# Designing a minibinder against Hfq

The target is the RNA-binding protein Hfq from Acidobacteriota.

Target sequence: MNKPSSGTINIQDPFFYQLRKESKTVHLYLLSGKRLTGVIRRFDRFSVILENHGQEQLVYKHAVASIAPVSAFPDKTQPDEPEI

Starting minibinder: SEEEDLSEDDFLLLFLAFGIESFIRAYRELKRRGDMTERQRRLLDRLQRMQERYLRILKRRRHKVSPRYADFVERVIREFEELRREFYA

Predicted starting complex, target first:
């Protein structure tokens, strides 16, 4: 069983909806070791459609090791601070 | 129904949290299989360093997340802290 699906609050859908709405380019790091780059165009409970250079491909969520933005977050411009 | 737009803080924090959660699942799955290739090992090493950076941001900014998402963010932080003990044990 991949992901639970119930009447509880779905936190993942608002996130994917926003990615699609803003056409945010992401990296999908796959379990195979490959990295895909593109924009999330559609998604459902088990999969996403990633578009890159006009080509769409289906990517199963269980094959994804991580999702990251293409541009780095600007964390290194802040001083390192001890966190409690 | 119509989806409500995420605030800038919610979008950032959820992005980081989903990245970390996916990594936790992938790490555990590849370790469970016991047949990790060198390419997969290098992937996990790179992702580990990336998720450590995301964790620091998430912990610093977690108070900015909407209450609706707070339990998810806290669970991801807690689960990653548990996994990190495996890295340094």
């Amino acid at each position: 069983m991949n992901k639970p699906s119930s009447g509880t609050i779905n936190i993942q859908d608002p996130f994917f909806y926003q990615l699609r709405k803003e056409s945010k380019t992401v990296h999908l790091y796959l379990l195979s070791g490959k990295r895909l780059t593109g924009v999330i165009r559609r998604f459902d409970r088990f999969s996403v459609i990633l578009e890159n250079h006009g080509q769409e491909q289906l990517v199963y969520k269980h094959a994804v090791a991580s999702i990251a933005p293409v541009s780095a977050f600007p964390d290194k411009t802040q001083p390192d601070e001890p966190e409690i | 129904s119509e989806e409500e737009d995420l605030s800038e803080d919610d979008f950032l924090l959820l992005f980081l949290a989903f990245g970390i959660e996916s990594f936790i699942r992938a790490y555990r799955e590849l370790k469970r299989r016991g047949d990790m290739t060198e390419r997969q090992r290098r992937l996990l090493d790179r992702l580990q360093r990336m998720q450590e950076r995301y964790l620091r941001i998430l912990k610093r900014r977690r108070h900015k997340v909407s209450p609706r998402y707070a339990d998810f963010v806290e669970r991801v932080i807690r689960e990653f802290e548990e996994l990190r003990r495996e890295f340094y044990a």

All structures and binding outcomes here are predictions from modelled interfaces, not measurements.

## 1. G19F, S22I and R68Y

Predicted binding after G19F, S22I and R68Y is sharply reduced, so the starting design remains the reference, the best design so far. In binder helix 1, G19 makes a backbone hydrogen bond to target S66. Phenylalanine instead lies against target F15 and I67 through P69, while I22 meets I67 and Y68, in helix 3, meets I9. The pose shifts, and binder F15 loses target V26, I67 and A68. The added bulk may displace a better fit.

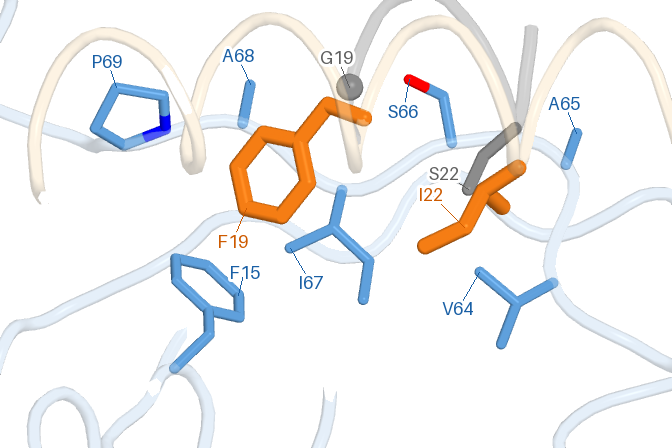
G19F and S22I near target F15 and V64 through P69, with old side chains gray, new ones orange and target residues blue. In every panel, a dashed line is a polar contact in that particular model; the text counts only contacts that most of the models share.

## 2. F11H, L12V and L16T

F11H, L12V and L16T together are expected to weaken binding greatly. In the reference's helix 1, F11 rests against target F15, Q18, L19 and K24, while L12 and L16 touch target F73. The variant cannot be placed reliably. Each replacement offers less nonpolar surface, a plausible cause that cannot be pinned on one position.

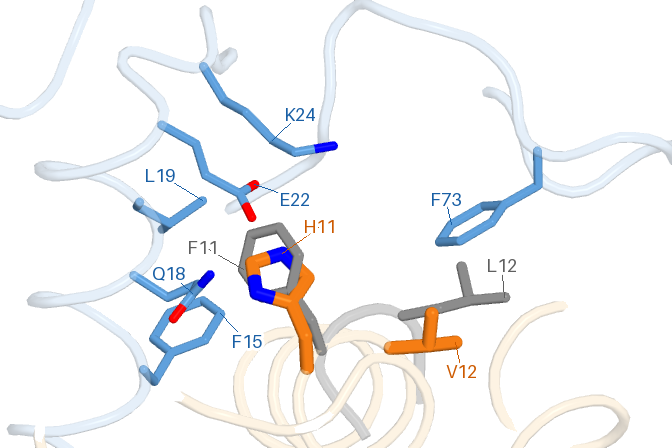
F11H and L12V beside target F15, Q18, L19, K24 and F73.

## 3. F11S

With F11S alone, predicted binding is greatly diminished, and no dependable complex emerges. Serine is small and polar, and probably cannot cover target F15 and L19 as the phenyl ring does.

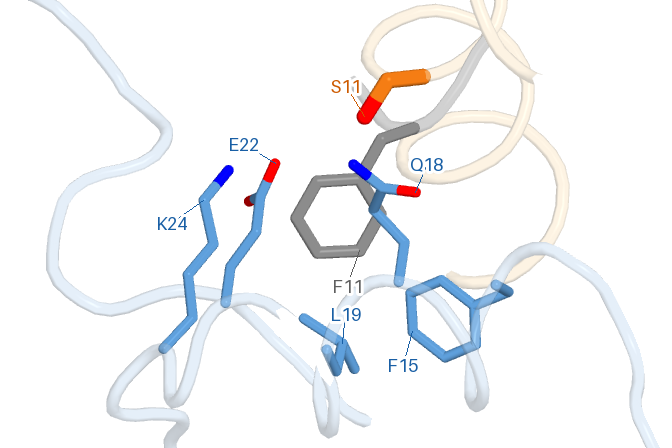
F11S facing target F15, Q18, L19, E22 and K24.

## 4. F11S, L16Q and F23W

The F11S, L16Q and F23W variant looks like a far worse binder in the model. Its placement is uncertain, whereas the reference has L16 against target F73 and a hydrogen bond between the backbones of binder F23 and target A65. F11S is damaging by itself, so we learn only that the other helix 1 mutations do not rescue it.

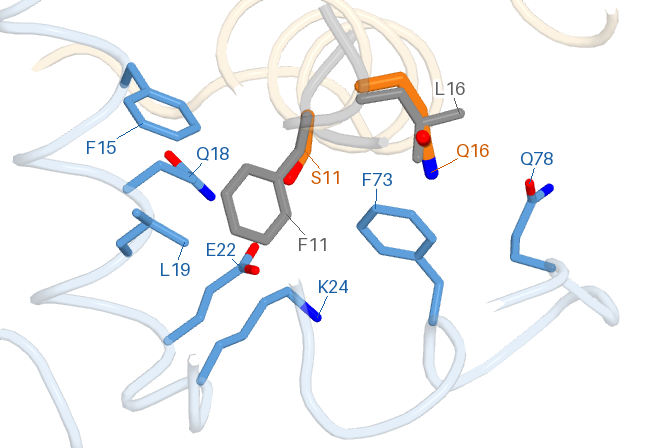
F11S and L16Q with target F15, L19, F73 and Q78.

## 5. F15E

Computed binding after F15E drops steeply. Binder F15, in helix 1, fills a hydrophobic patch spanning the target's helix (F15, L19) and strands (V26, I67, A68), along with P69. With glutamate the model finds no convincing arrangement, probably because burying a charge here means shedding water without compensation.

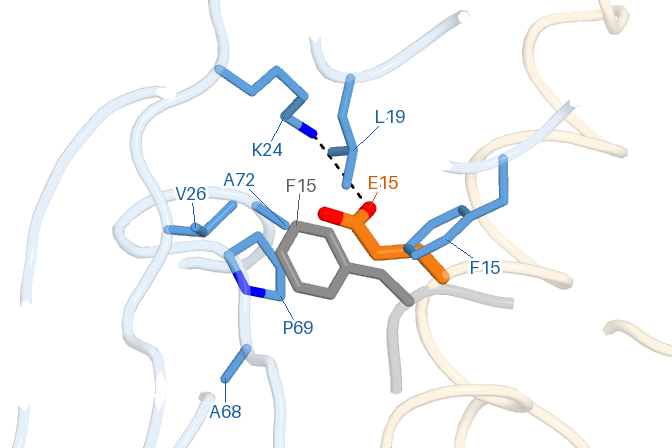
F15E among target F15, L19, V26, A68 and P69.

## 6. A26R, R33M and Y69V

A26R, R33M and Y69V are predicted to weaken binding severely. In the reference, A26 of helix 1 sits against target A65, R33 grazes target L31, and Y69 of helix 3 contacts target I11. The variant has no trustworthy pose. Arginine may crowd the space alanine fits, or valine may fall short of I11; these effects are not separated.

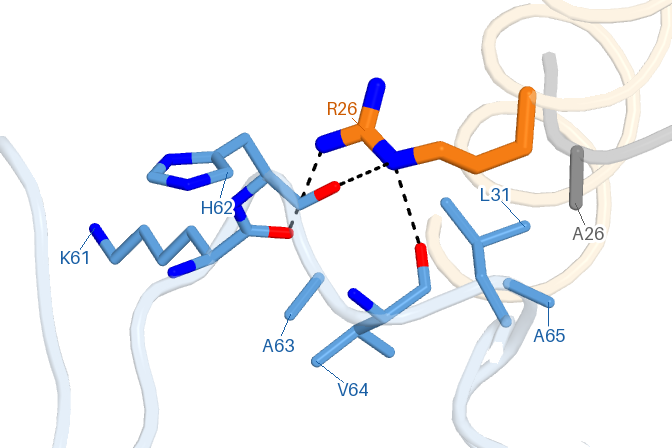
A26R near target L31 and K61 through A65.

## 7. E3S

In the presence of E3S, modelled binding appears essentially unaffected, and the reference stays. Neither side chain, in the binder's N-terminal loop, holds a lasting contact. Binder L16 and Y54 lose touch with target F73, which suggests those contacts are dispensable.

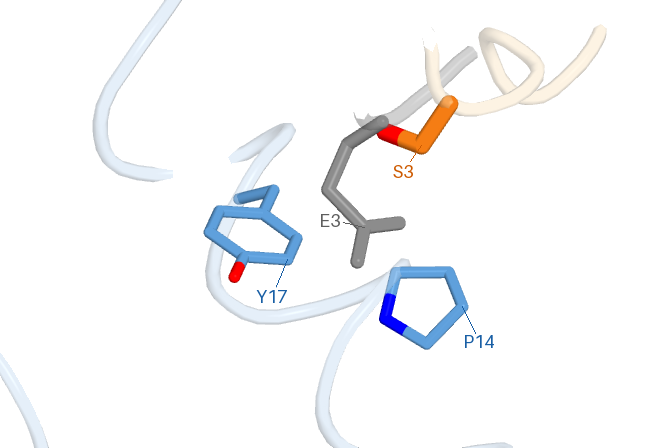
E3S near target P14 and Y17.

## 8. R60K

The R60K variant is predicted to bind about as well as the reference and is not kept. R60, in helix 2, only brushes target D75, and lysine finds no stable partner. The charge is preserved and little contact is at stake.

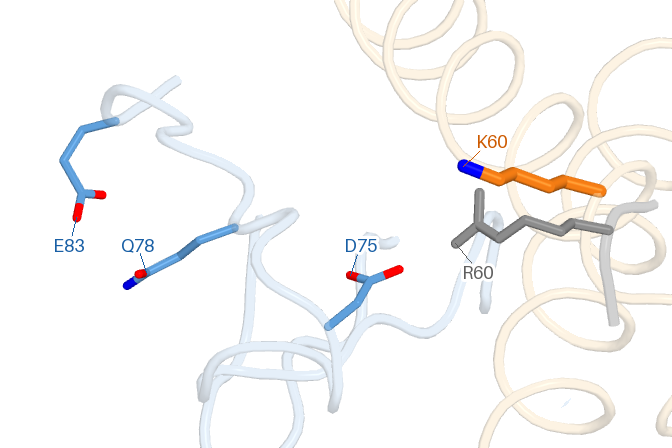
R60K with target D75, Q78 and E83.

## 9. L12F

Predicted binding after L12F is improved, making this design the new reference. In helix 1, leucine contacts target F73; phenylalanine keeps that contact and also reaches K76. Binder F11 gains target E22 and binder I57 gains T77, while L16 lets go of F73. The broader ring may give the target's C-terminal tail a better surface to lie against.

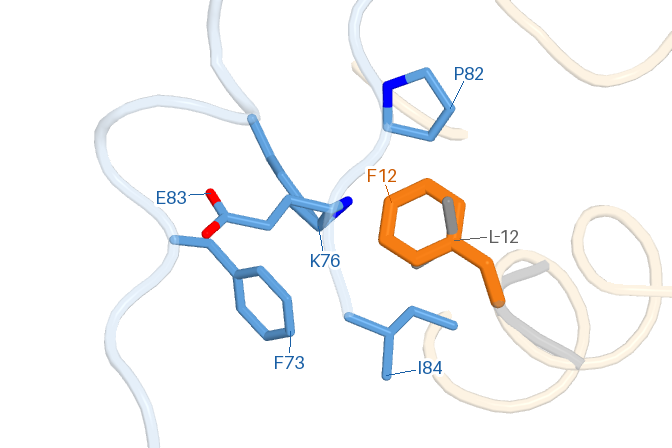
L12F beside target F73, K76 and P82 through I84.

## 10. F11Y, Q40N and R68L

F11Y, Q40N and R68L are expected to weaken binding substantially. Y11 retains the ring's contacts and adds target F73, and L68 settles against target I9. In helix 2, however, Q40 hydrogen-bonds to the backbone of target L31, which the shorter asparagine only skims. Binder G19 also loses its bond to target S66, R39 loses G33 and L43 loses Y29. A loosened hold on the target's strands is plausible, though no mutation is isolated.

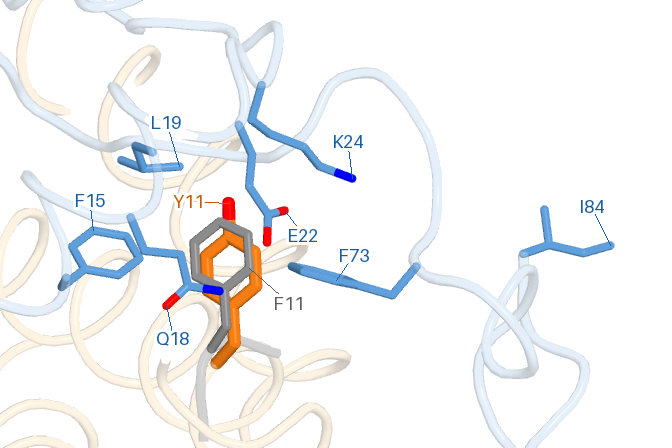
F11Y with target F15, Q18, L19, E22 and F73.

## 11. F15R

With F15R, computed binding is much diminished, and the binder has no reliable position. Arginine's long side chain evidently does not replace the ring against target F15, L19 and I67 through P69. Both charges have now fared badly, suggesting that this site needs a nonpolar residue.

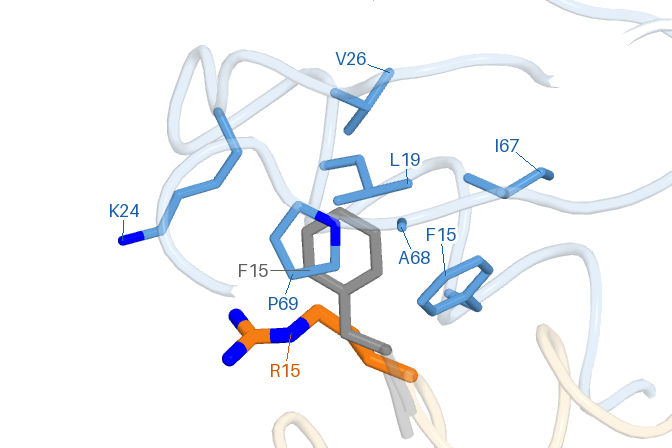
F15R among target F15, L19, V26 and I67 through P69.

## 12. E29M

The E29M variant looks neither better nor worse in predicted binding and is not carried forward. E29, in helix 1, has no persistent partner, while methionine reaches target L31. A hydrophobic contact at the rim may bury too little to matter.

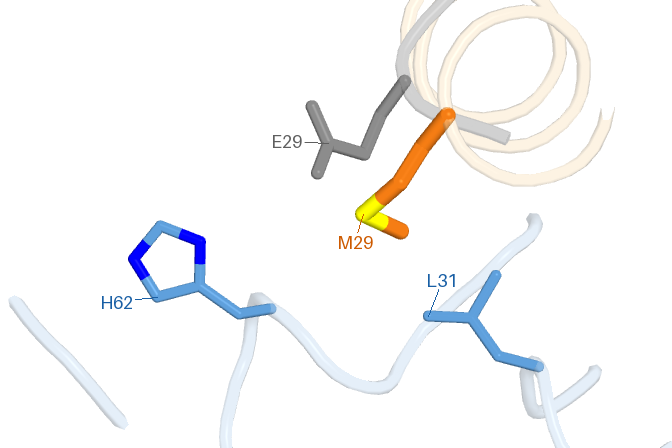
E29M near target L31 and H62.

## 13. E3Y and R46F

Modelled binding after E3Y and R46F is improved, and both mutations enter the reference. In the N-terminal loop, E3 scarcely reaches target P14, whereas tyrosine lies against D13, P14 and Y17. In helix 2, R46 sits near the like-charged target R35, whereas phenylalanine contacts target Y29. Added aromatic packing and relief of repulsion could both contribute. Since E3S was neutral, merely removing the glutamate is unlikely to explain the gain.

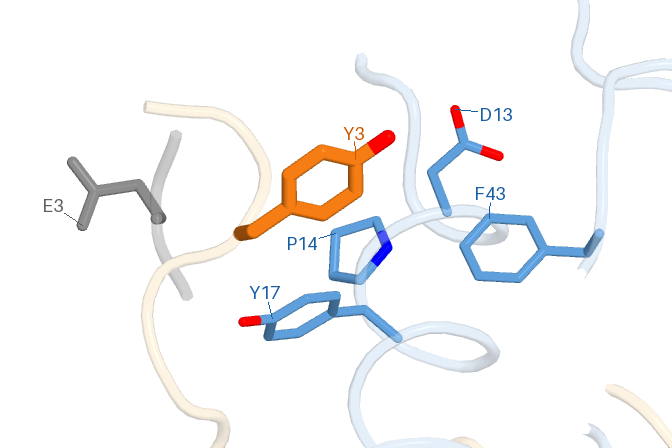
E3Y beside target D13, P14, Y17 and F43.

## 14. E8K, L47G and F72Y

E8K, L47G and F72Y are predicted to weaken binding greatly. E8, in helix 1, touches target K76 and lies near the like-charged D75; lysine engages neither. Y72, in helix 3, keeps target I11. In helix 2, glycine gives up all of L47's contacts with target Y29, A65 and S66. Binder F18 shifts from target I11 toward F16 and I67, and both the G19 hydrogen bond and binder D9's salt bridge to target K76 disappear. L47G is the likeliest cause, since glycine leaves a gap and destabilizes helices, but it is not tested alone.

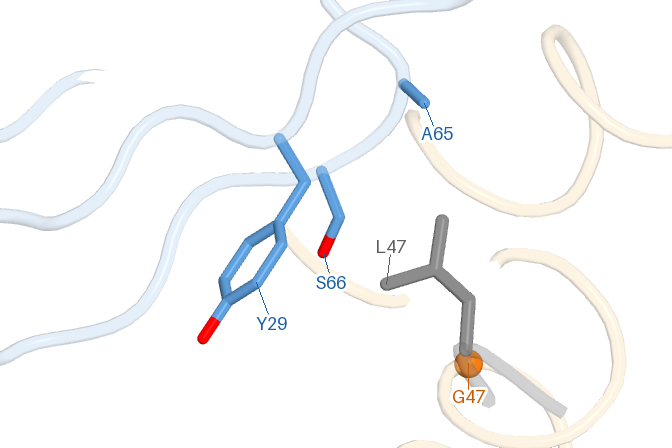
L47G facing target Y29, A65 and S66.

## 15. R39N

In the presence of R39N, predicted binding appears largely unchanged, and the reference keeps arginine. R39, in helix 2, leans on target G33, while asparagine makes only glancing contact with S32 and G33. Binder F11 gains target K24 and F12 loses T77. Arginine's contact here seems to contribute little.

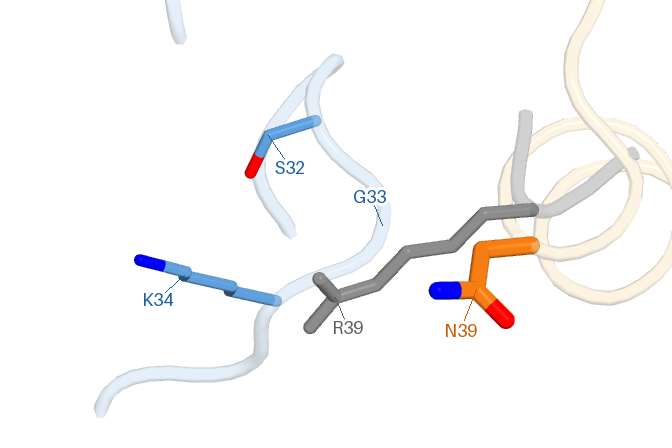
R39N near target S32, G33 and K34.

## 16. L6D and L14W

The L6D and L14W variant is a far poorer binder in the model and yields no credible pose. In the reference, loop residue L6 covers target P14 and Q18, with a backbone hydrogen bond to Q18, and L14 of helix 1 meets target I11. Aspartate removes nonpolar surface and tryptophan may be too large; either could be responsible.

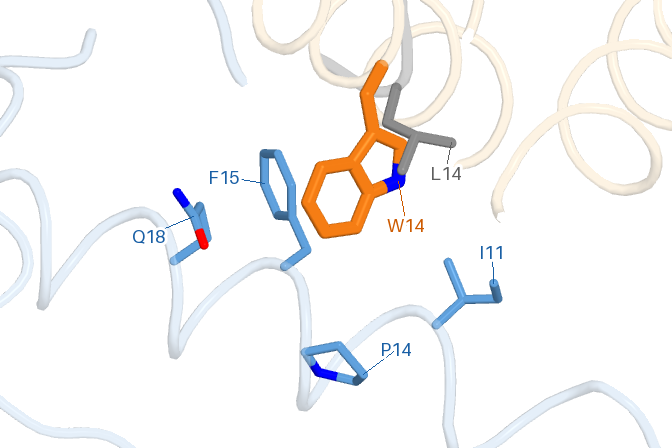
L14W with target I11, P14, F15 and Q18.

## 17. L14D

Predicted binding after L14D is strongly reduced, and the complex is again poorly defined. Aspartate puts a charge where leucine meets target I11, and it is also a poor helix former. Together with the tryptophan design, this suggests that the position suits a medium-sized hydrophobic side chain.

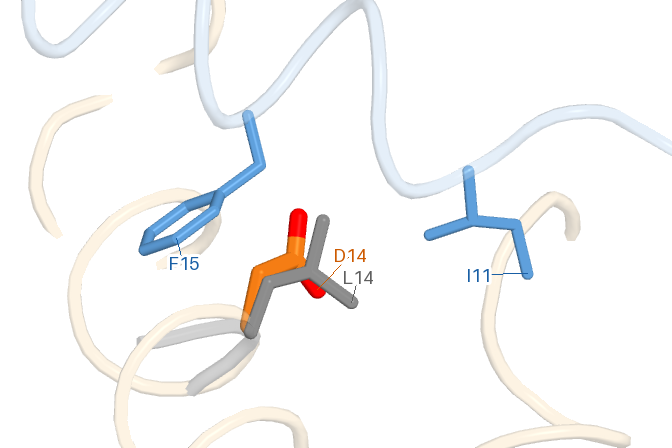
L14D near target I11 and F15, with the variant laid onto the earlier design's pose.

## 18. Y3R, R68S and Y69W

Y3R, R68S and Y69W are expected to weaken binding greatly. Arginine gives up Y3's contacts with target D13, P14 and Y17. In helix 3, S68 loses a faint contact with target I9, and W69 moves from I11 to I9 and P14. Binder D9 and F12 both lose target K76, and F11 trades E22 for K24. Losing the ring at position 3 and the fit around I11 may both matter.

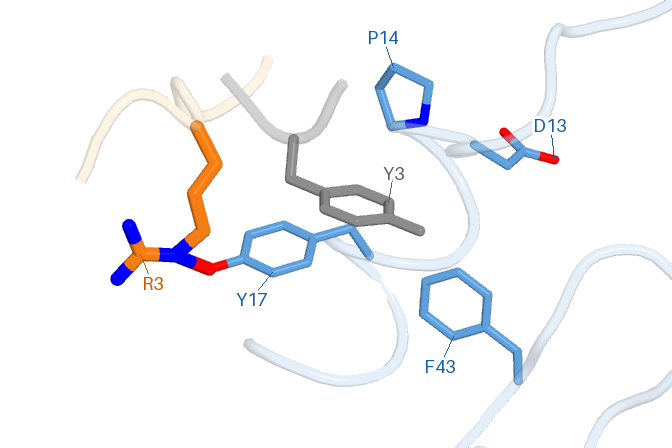
Y3R beside target D13, P14, Y17 and F43.

## 19. E2P, E8K and L55W

With E2P, E8K and L55W, computed binding is enhanced, and all three are kept. In the N-terminal loop, E2 lies near the like-charged target D13, whereas proline rests against Y17. E8K removes a possible repulsion from target D75, along with the K76 contact. Neither leucine nor tryptophan at position 55, in helix 2, holds a target contact, so contacts cannot explain any effect there. Binder D9 and F12 lose target K76, and F11 loses F73. Less repulsion and the proline's packing may outweigh these losses. E8K's presence here also suggests that it was not the main problem in design 14.

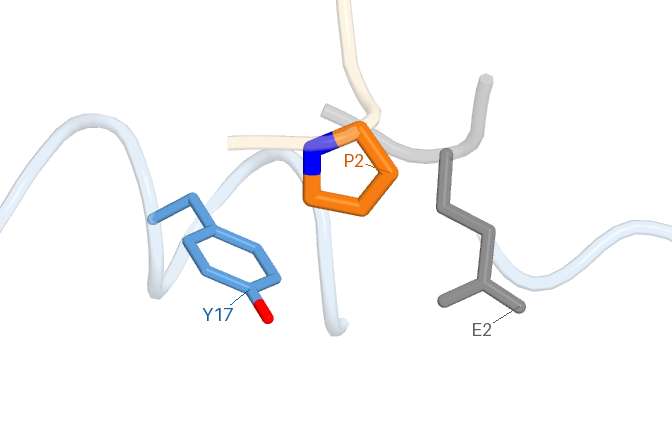
E2P near target Y17, with the old binder laid onto the new pose.

## The final design

Design 19 is the best overall, carrying E2P, E3Y, E8K, L12F, R46F and L55W. It is predicted to bind far better than the starting design, with a confidently modelled interface.

Final sequence: SPYEDLSKDDFFLLFLAFGIESFIRAYRELKRRGDMTERQRRLLDFLQRMQERYWRILKRRRHKVSPRYADFVERVIREFEELRREFYA

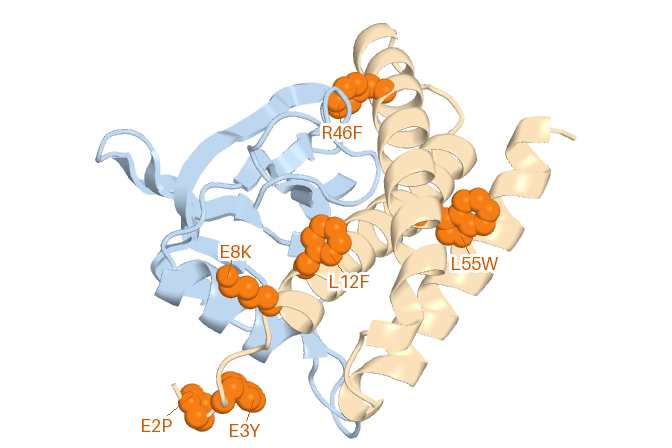
The final complex, with the target pale blue, the binder pale orange and side chains that differ from the start as orange spheres.

## What this target wants from a binder

The predictions favor a hydrophobic core on helix 1: phenylalanines at binder positions 11 and 15, covering target F15, L19 and their neighbors, and leucine at 14 against target I11. Single mutations support these positions most directly. Binder F18, Y69 and F72 also surround target I11.

Along the target's strands, the favored designs keep small residues at binder 19 and 26 and leucine at 47. They retain hydrogen bonds from binder G19 and Q51 to target S66, F23 to A65, and Q40 to L31. Any evidence for these preferences comes from combined mutations and is less certain.

At the edges, the predictions favor rings: P2 and Y3 against target Y17, F46 against target Y29, and F12 against the target's tail. Only L12F is isolated, and its partners vary, ending as target E81, P82 and I84. Binder positions 29, 39 and 60 tolerate the substitutions tried.

The predictions argue against charged or small polar residues in the core and, more tentatively, against extra bulk in tight spaces and like charges facing each other. New contacts seem to help only when the central fit survives.